User: How can a small helical binder grip a surface where nonpolar patches lie among charged side chains? The target is a DUF3907 family protein from Allobacillus, and the binder has 64 residues.

Target: MRTGRKSQAQKVFDELGRIENILEDFHNHHSAEHLVNGNKELRKEYIQQVIKQFRLLEAYSTEGKRAIYPFANGKNINAKNIDRILRGISVKCVDSFFSPNVDLWFEDSRASYQNKNAIDFIENPGEEINELTRKLEPIFLDLRNQLEYLSQEIS

Starting binder: MSRRRRFSREEYRELERLRDEIWELFIRVVSSDDFDEELWEEFDDLFREYERELDRAKDRLDEQ

Computed backbone of the complex, before any changes:
């Protein structure tokens, strides 16, 4: 397993980078006002809170990348400390996507491991946020699989 | 509510609190150049508590 830790760190670093890029692109092209755009089915306060949570997810991904970067960059780091860094990433970067706040969205407990739409929003998030989630979800699922802590949910 | 939530509201709140505490320690430790072993041991303890809370919540869900 020690020879696989560098490969795992590289993969996690790369996937956090993909998440970061997707979120940065979304934030550059969208605001709560533009997303709501007079659509009476969307509540602006809810959309603002959802966007805030995605900004936090971007920040968590940036910090997770920074933390794992030395190992992904070939630094000789103690395997125990790499596992600790991966656990921090698992707890905050990954779990905050699947179960961030019970009043925003949650992971559907009855969706099988194979259900692509594991995220269930409490209110209508609009098409752009649904599209964002479709882009992010496969990456977060793969991160969950890469981080042993989350593989317990696969059975 | 008939939603298929994975955990109860109280379980979600407790997990969220633990994630925030763990993250605070995580940032302190990874921001320094010397992985402080005592801070990492505190992190390990909180992580174990988080794992335990997850396991309890999963056990309750399976019993339903």
């Amino acid at each position: 397993m020690r020879t696989g830790r560098k490969s795992q760190a590289q993969k996690v670093f790369d996937e956090l980078g993909r998440i970061e890029n997707i979120l940065e692109d979304f934030h550059n092209h969208h605001s709560a006002e533009h997303l709501v755009n007079g659509n009476k089915e969307l509540r602006k306060e809810y959309i603002q809170q959802v966007i805030k949570q995605f900004r936090l997810l971007e920040a968590y991904s940036t910090e997770g990348k920074r933390a794992i970067y030395p190992f992904a960059n070939g630094k000789n780091i103690n395997a125990k400390n790499i596992d600790r860094i991966l656990r921090g990433i698992s707890v905050k970067c990954v779990d905050s996507f699947f179960s961030p706040n019970v009043d925003l969205w949650f992971e559907d407990s009855r969706a099988s491991y194979q259900n692509k739409n594991a995220i269930d929003f409490i209110e209508n998030p609009g098409e752009e946020i649904n599209e964002l989630t479709r882009k992010l979800e496969p990456i977060f699922l793969d991160l969950r699989n890469q981080l042993e802590y989350l593989s317990q949910e696969i059975s | 509510m008939s939603r298929r939530r994975r955990f109860s509201r109280e379980e979600y709140r407790e997990l969220e609190r633990l994630r925030d505490e763990i993250w605070e320690l995580f940032i302190r430790v990874v921001s320094s150049d010397d992985f402080d072993e005592e801070l990492w041991e505190e992190f390990d303890d909180l992580f174990r508590e988080y794992e335990r809370e997850l396991d309890r919540a999963k056990d309750r869900l399976d019993e339903q």

Expert: It has to cover those patches while leaving nearby charges paired or in water. Every structure and outcome here is a computed prediction, not a laboratory measurement. Each variant is compared with its parent, the best design so far, and replacements always belong to the binder.

User: Does Glu41Gln + Phe47Met reduce predicted affinity?

Expert: No, predicted affinity seems steady. Met47 lies against target Arg87 and Val91 as Phe47 does, suggesting that a flexible nonpolar chain can cover this patch. Position 41 remains peripheral. The parent stays.

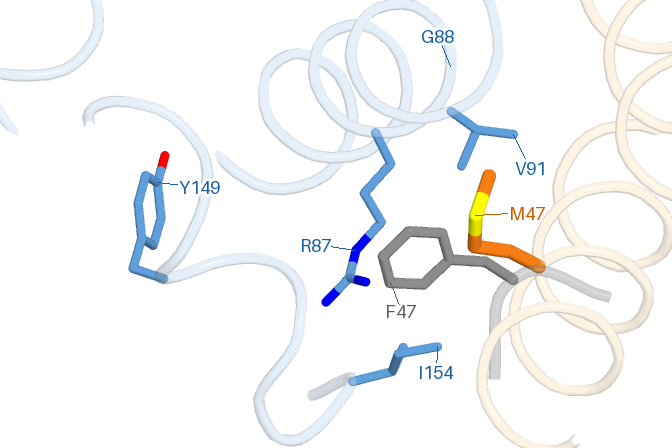
Phe47Met near target Arg87 and Val91, with the old side chain gray, the new orange and target residues blue. Dashes in these pictures mark polar contacts in a single prediction; a bond that most other predictions lack is treated as absent in the text.

User: Give a verdict on Arg3Lys + Arg4Asp + Tyr12Trp + Trp23Tyr: tighter, looser or the same in the model?

Expert: Predicted to be far looser. Positions 3 and 4 lose their contacts, including Arg4's salt bridge to target Asp108. The smaller Tyr23 keeps target Tyr60 and Lys92 but loses Glu63 and Cys93, while Trp12 retains its predecessor's partners. Either set of losses could matter.

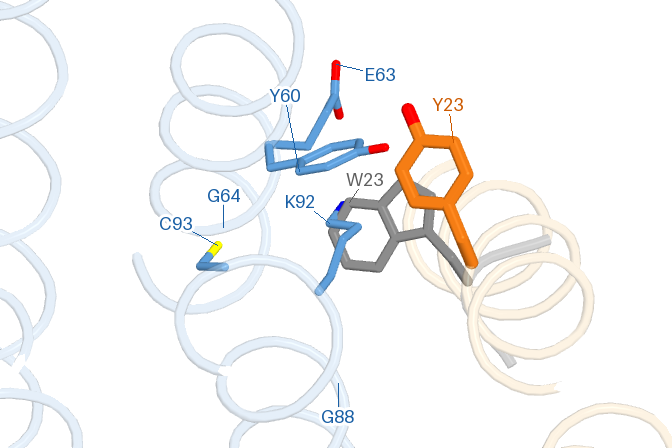
Trp23Tyr among target Tyr60, Glu63, Lys92 and Cys93.

User: What is the predicted net effect of Asp20His + Phe43His?

Expert: A large predicted loss, with no reliable placement of the binder. In the parent, Asp20 pairs with target Lys92, and Phe43 covers target Arg84, Arg87 and Gly88. Histidine lacks the former's negative charge and is more polar than the latter, so both replacements are suspect.

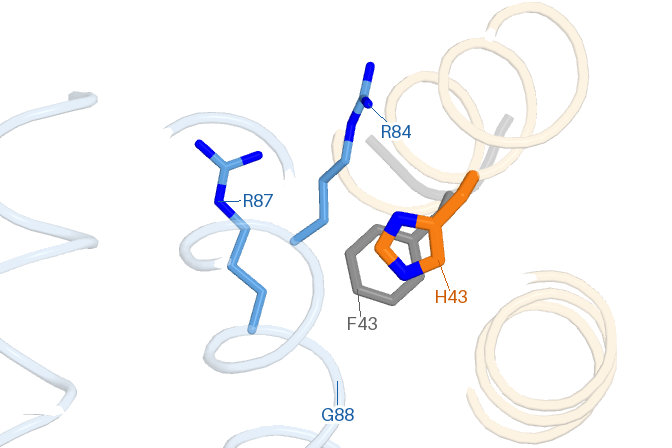
Phe43His beside target Arg84, Arg87 and Gly88.

User: Rate Leu54Phe + Asp62Lys: helps, hurts or neutral?

Expert: It helps in the prediction and becomes the parent. Leu54 only grazes target Asp95, and neither new residue makes a lasting contact. Binder Arg5 gains a salt bridge to target Asp108 as the N-terminal loop's contacts shift, but nothing clearly explains the improvement.

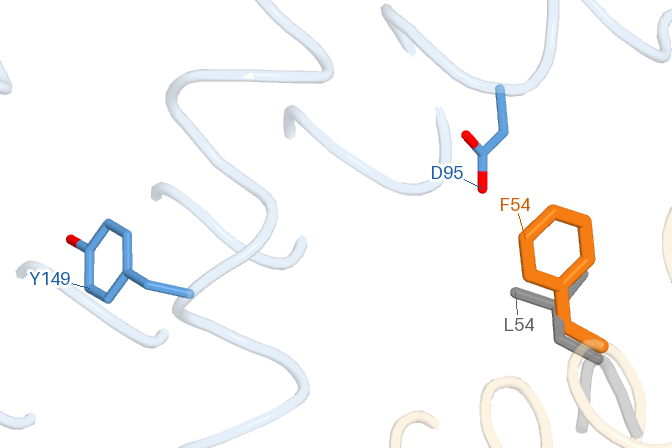
Leu54Phe near target Asp95 and Tyr149.

User: Is Phe26Leu + Phe47Tyr expected to bind less well than this parent?

Expert: No, about as well in the model. Leu26 keeps target Ile85 and Gly88 but loses Ala67. Tyr47 keeps target Arg87 and Val91 but loses Ile154. Both patches remain partly covered, which may suffice. Neither replacement is kept.

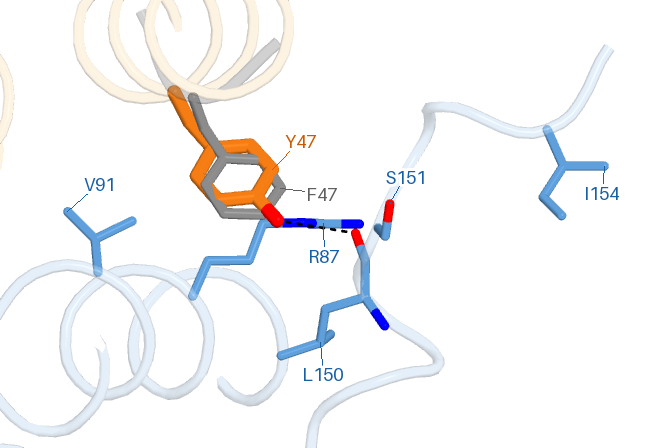
Phe47Tyr near target Arg87, Val91 and Ile154.

User: Does Arg5Met + Glu41Asp reduce predicted affinity?

Expert: Yes, predicted affinity decreases. Arg5 forms salt bridges with target Asp108 and Asp120 and hydrogen bonds with Ser109, whereas uncharged Met5 merely brushes target Phe106. Asp41 gains a salt bridge to target Arg84, which apparently does not compensate.

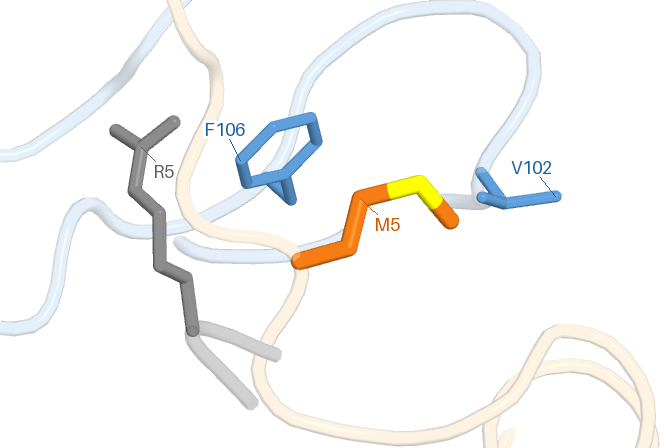
Arg5Met near target Val102 and Phe106, with the parent overlaid on the new pose.

User: What is the verdict on Trp23Phe + Ile27Val + Arg48Gly + Tyr50Arg?

Expert: Far looser by prediction, with no dependable pose. The smaller residues at 23 and 27 would offer less surface around target Glu63. Gly48 has no side chain to reach target Ile154, and Arg50 removes the ring resting on target Val91. No single cause is isolated.

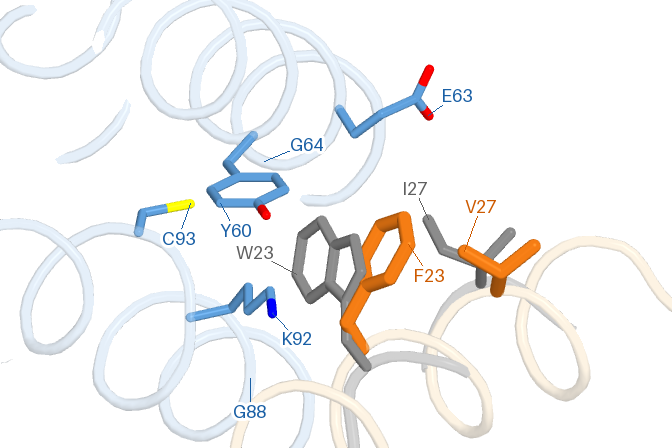
Trp23Phe + Ile27Val overlaid on the parent's pose, near target Tyr60, Glu63 and Lys92.

User: What net effect is predicted for Arg3Ala + Arg5Met + Glu16Gln + Tyr50Phe?

Expert: A large predicted loss, and the binder's position is uncertain. Met5 again removes the charge that pairs with target aspartates, and Phe50 lacks the hydroxyl that bonds to target Asp95. Arg3 and Glu16 make only glancing contacts in the parent, so they seem less likely causes.

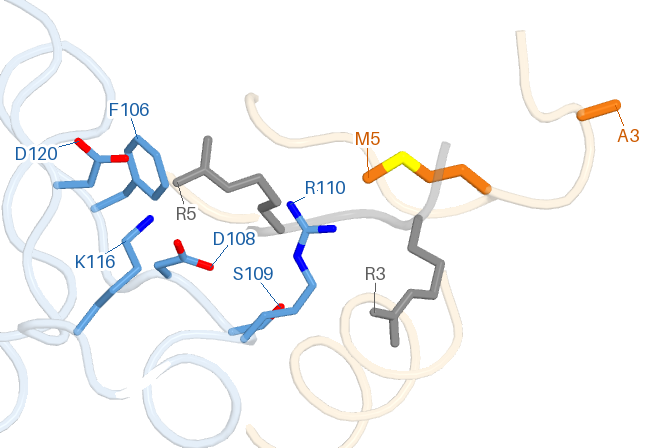
Arg5Met + Arg3Ala overlaid on the parent's pose, near target Phe106, Asp108, Arg110 and Asp120.

User: How does Ser8Leu + Arg48Glu rate?

Expert: It hurts greatly in the prediction. Arg48 rests on target Ile154, but the shorter, acidic Glu48 makes no steady contact. Leu8 adds only a light touch on target Phe106, while binder Arg5 loses its salt bridge to target Asp108. Damage at either site could contribute.

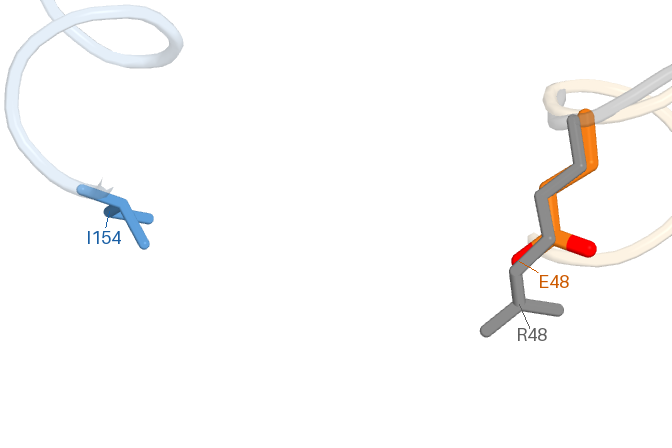
Arg48Glu beside target Ile154.

User: Is Arg4Glu + Arg19Tyr expected to bind less well than the parent?

Expert: Yes, far less well in the model, which cannot place it reliably. Arg19 lies across target Val91 and donates hydrogen bonds to the backbone of target Ser99 and Pro100, an arrangement tyrosine is unlikely to reproduce. Glu4 also reverses a charge near target Ser109.

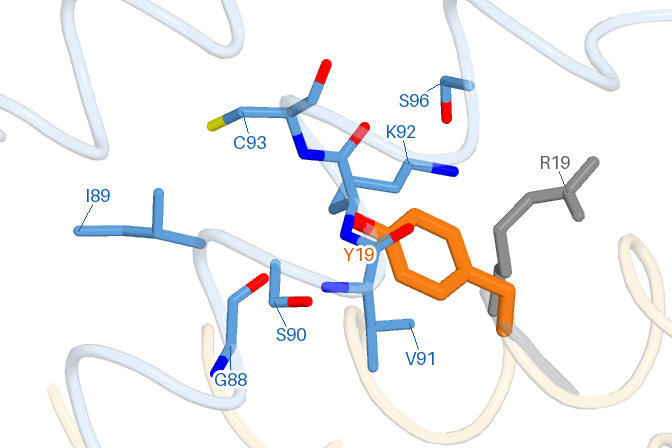
Arg19Tyr overlaid on the parent's pose, near target Val91, Lys92 and Ser96.

User: Does Met1Ser + Ile27Leu + Phe47Tyr + Phe54Lys reduce predicted affinity?

Expert: No, predicted affinity increases, making this the parent. Lys54 forms a salt bridge with target Asp95, where Phe54 has no steady partner. Tyr47 preserves the ring's packing and adds a hydrogen bond to the backbone of target Ser151. Leu27 still meets target Glu63, and Ser1 is free. The new polar contacts plausibly help, although Tyr47 shows neither that bond nor a gain in its earlier pairing with Leu26.

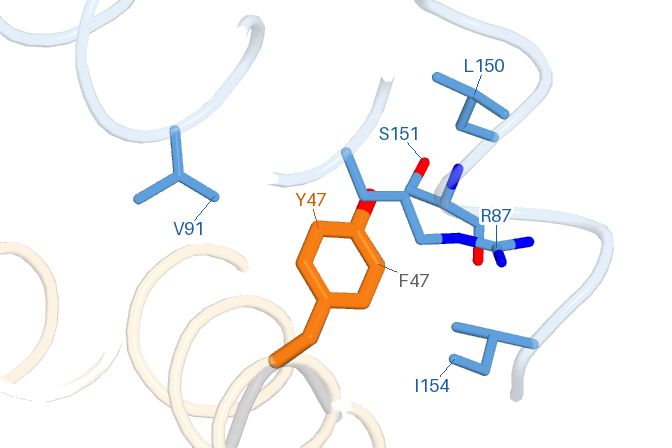
Phe47Tyr near target Arg87, Val91, Ser151 and Ile154.

User: What is the verdict on Ser1Asn + Phe43Arg + Tyr50Asp + Lys54Arg?

Expert: Predicted to be far looser, without a trustworthy pose. Arg43 would put positive charge beside target Arg84 and Arg87, while Asp50 would confront target Asp95 and uncover Val91. Those likely repulsions are more suspect than the conservative Arg54 or the terminal Asn1.

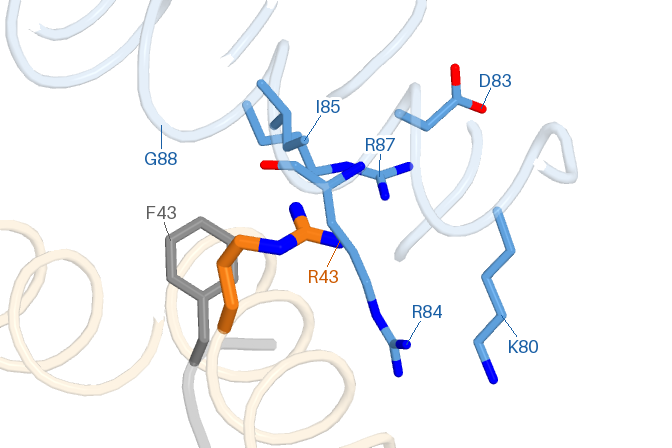
Phe43Arg overlaid on the parent's pose, near target Arg84, Arg87 and Gly88.

User: What net effect is predicted for Phe26Leu + Phe35Gly + Glu41Ala + Glu51Ile?

Expert: Essentially no predicted effect, so the parent stays. Leu26 retains only target Ile85, Gly35 loses target Asn81, and position 41 remains marginal. Ile51 still touches target Ser151 while removing a negative charge near target Asp95. That relief may offset the lost packing, or these contacts may matter little.

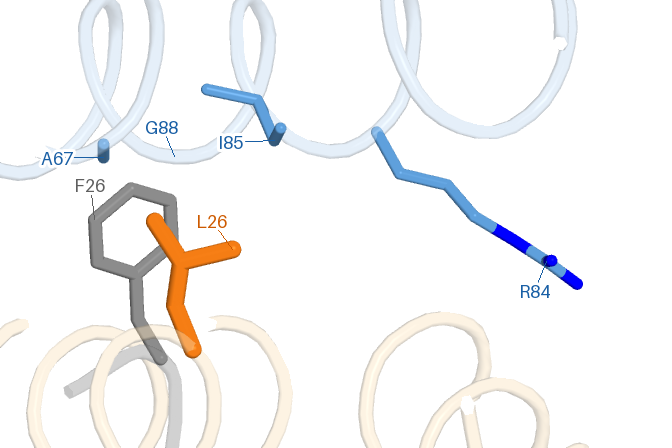
Phe26Leu among target Ala67, Ile85 and Gly88.

User: How does Arg9Lys + Tyr12Met + Phe43Gly + Asp44Glu rate?

Expert: It hurts greatly in the model, and the binder shifts. Lys9 loses Arg9's salt bridge to target Asp103, Met12 leaves target Ser99 and Phe106, and Gly43 gives up the ring's coverage of target Gly88. Glu44 pairs with target Arg87 as well as Arg84, apparently too little compensation.

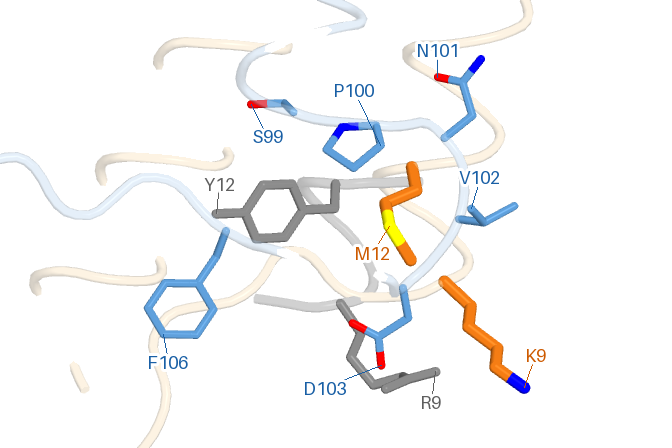
Tyr12Met + Arg9Lys near target Ser99, Val102, Asp103 and Phe106.

User: Is Arg3Ser + Arg4Phe + Tyr47Arg + Glu51Gln expected to bind less well than the parent?

Expert: Yes, predicted binding is far weaker, with no convincing pose. Arg47 would replace the ring on target Val91 and Ile154 with a positive charge beside target Arg87. That is a plausible cause, since Arg3 and Arg4 hardly engage here and Gln51 removes a like-charge pairing, but it is not isolated.

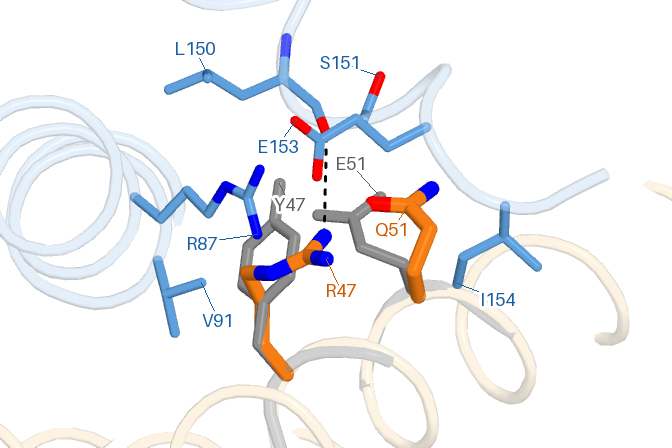
Tyr47Arg + Glu51Gln near target Arg87, Val91, Ser151 and Ile154.

User: Does Asp44Leu + Tyr47Phe reduce predicted affinity?

Expert: Yes, predicted affinity falls sharply. Leu44 touches target Arg87 but cannot keep the salt bridge to Arg84, and binder Glu37 loses its salt bridges too. Phe47 loses the bond to target Ser151. Since earlier parents carry Phe47, stripping acidic partners from this basic patch seems the likelier problem.

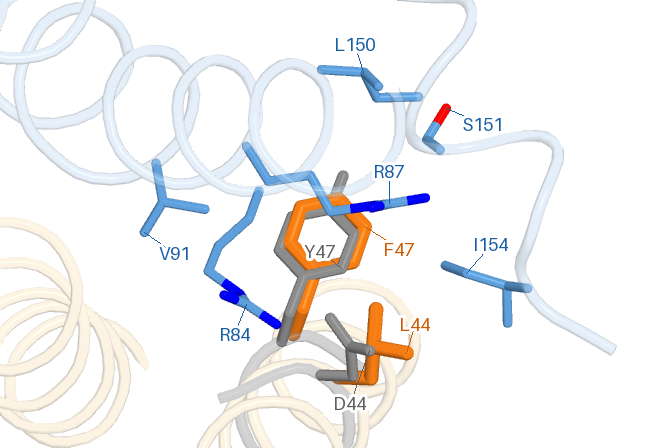
Tyr47Phe + Asp44Leu near target Arg84, Arg87, Val91 and Ser151.

User: What is the verdict on Tyr12Leu + Asp34Leu?

Expert: About the same predicted binding, and neither is kept. Leu12 holds target Val102 but loses Ser99 and Phe106. Unlike Asp34, Leu34 reaches target Ile77 and makes a backbone hydrogen bond to Asn81, while binder Arg5 regains target Asp108. Gains and losses may cancel.

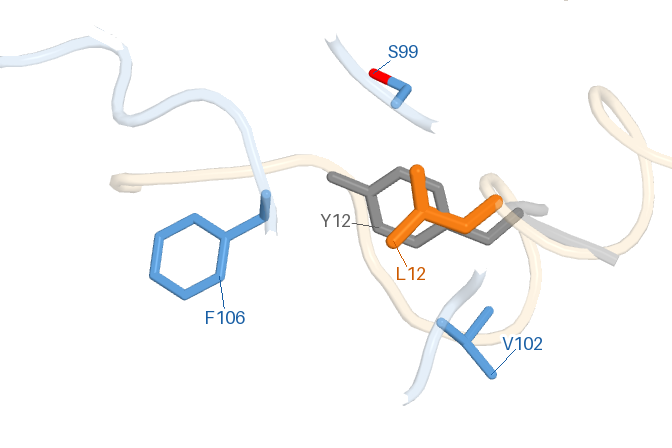
Tyr12Leu near target Ser99, Val102 and Phe106.

User: What net effect is predicted for Glu16Asp + Arg19Ile?

Expert: A large predicted loss. Ile19 still rests on target Val91, but its side chain cannot hydrogen bond to the backbone of target Ser99 and Pro100. Position 16 barely engages either way. Together with the Tyr19 variant, this suggests that arginine's polar tip matters here.

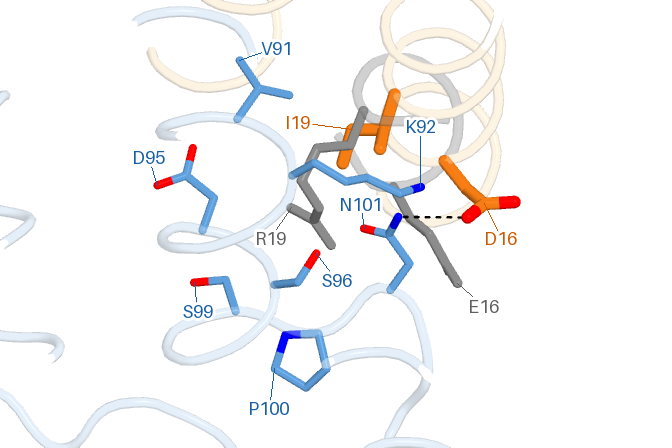
Arg19Ile + Glu16Asp near target Val91, Ser99, Pro100 and Asn101.

User: Which design is best overall?

Expert: The last parent, which carries Met1Ser + Ile27Leu + Phe47Tyr + Leu54Lys + Asp62Lys relative to the start. It is predicted to bind better, with a confidently modelled interface.

Final binder: SSRRRRFSREEYRELERLRDEIWELFLRVVSSDDFDEELWEEFDDLYREYEREKDRAKDRLKEQ

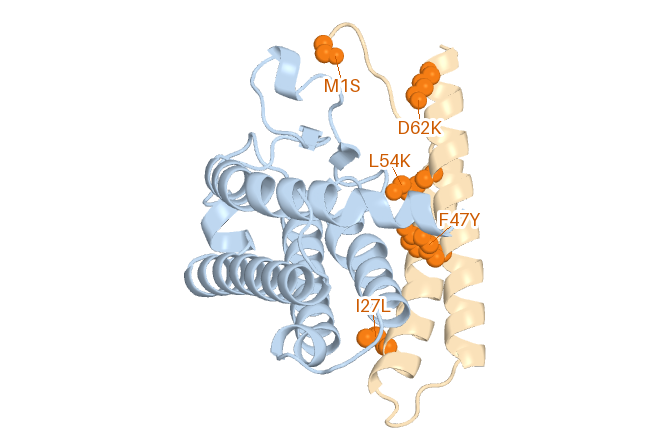
The final complex, with the target pale blue, the binder pale orange and side chains that differ from the start as orange spheres.

User: What does this target want from a binder?

Expert: The predictions favor nonpolar coverage bordered by matched polar groups, though combined replacements leave individual contributions uncertain. They favor binder Trp23 against target Tyr60, Glu63 and Lys92, Phe43 over target Gly88, and tyrosines at 47 and 50 on target Val91, with hydrogen bonds to Ser151 and Asp95 respectively.

Among charged residues, they favor binder Arg19 reaching the backbone of target Ser99 and Pro100, Arg9 and Lys54 meeting target Asp103 and Asp95, and Arg48 lying on target Ile154. Acids suit binder position 20, facing target Lys92, and positions 37 and 44, facing target Arg84.

Binder positions 12, 26, 35 and 41 appear more forgiving in the combinations tried. The predictions disfavor shrinking Trp23 or Phe43, replacing Arg19 or Asp44 with nonpolar residues, removing N-terminal arginines that pair with target aspartates, and putting like charges beside target Arg84, Arg87 or Asp95 in place of aromatic rings.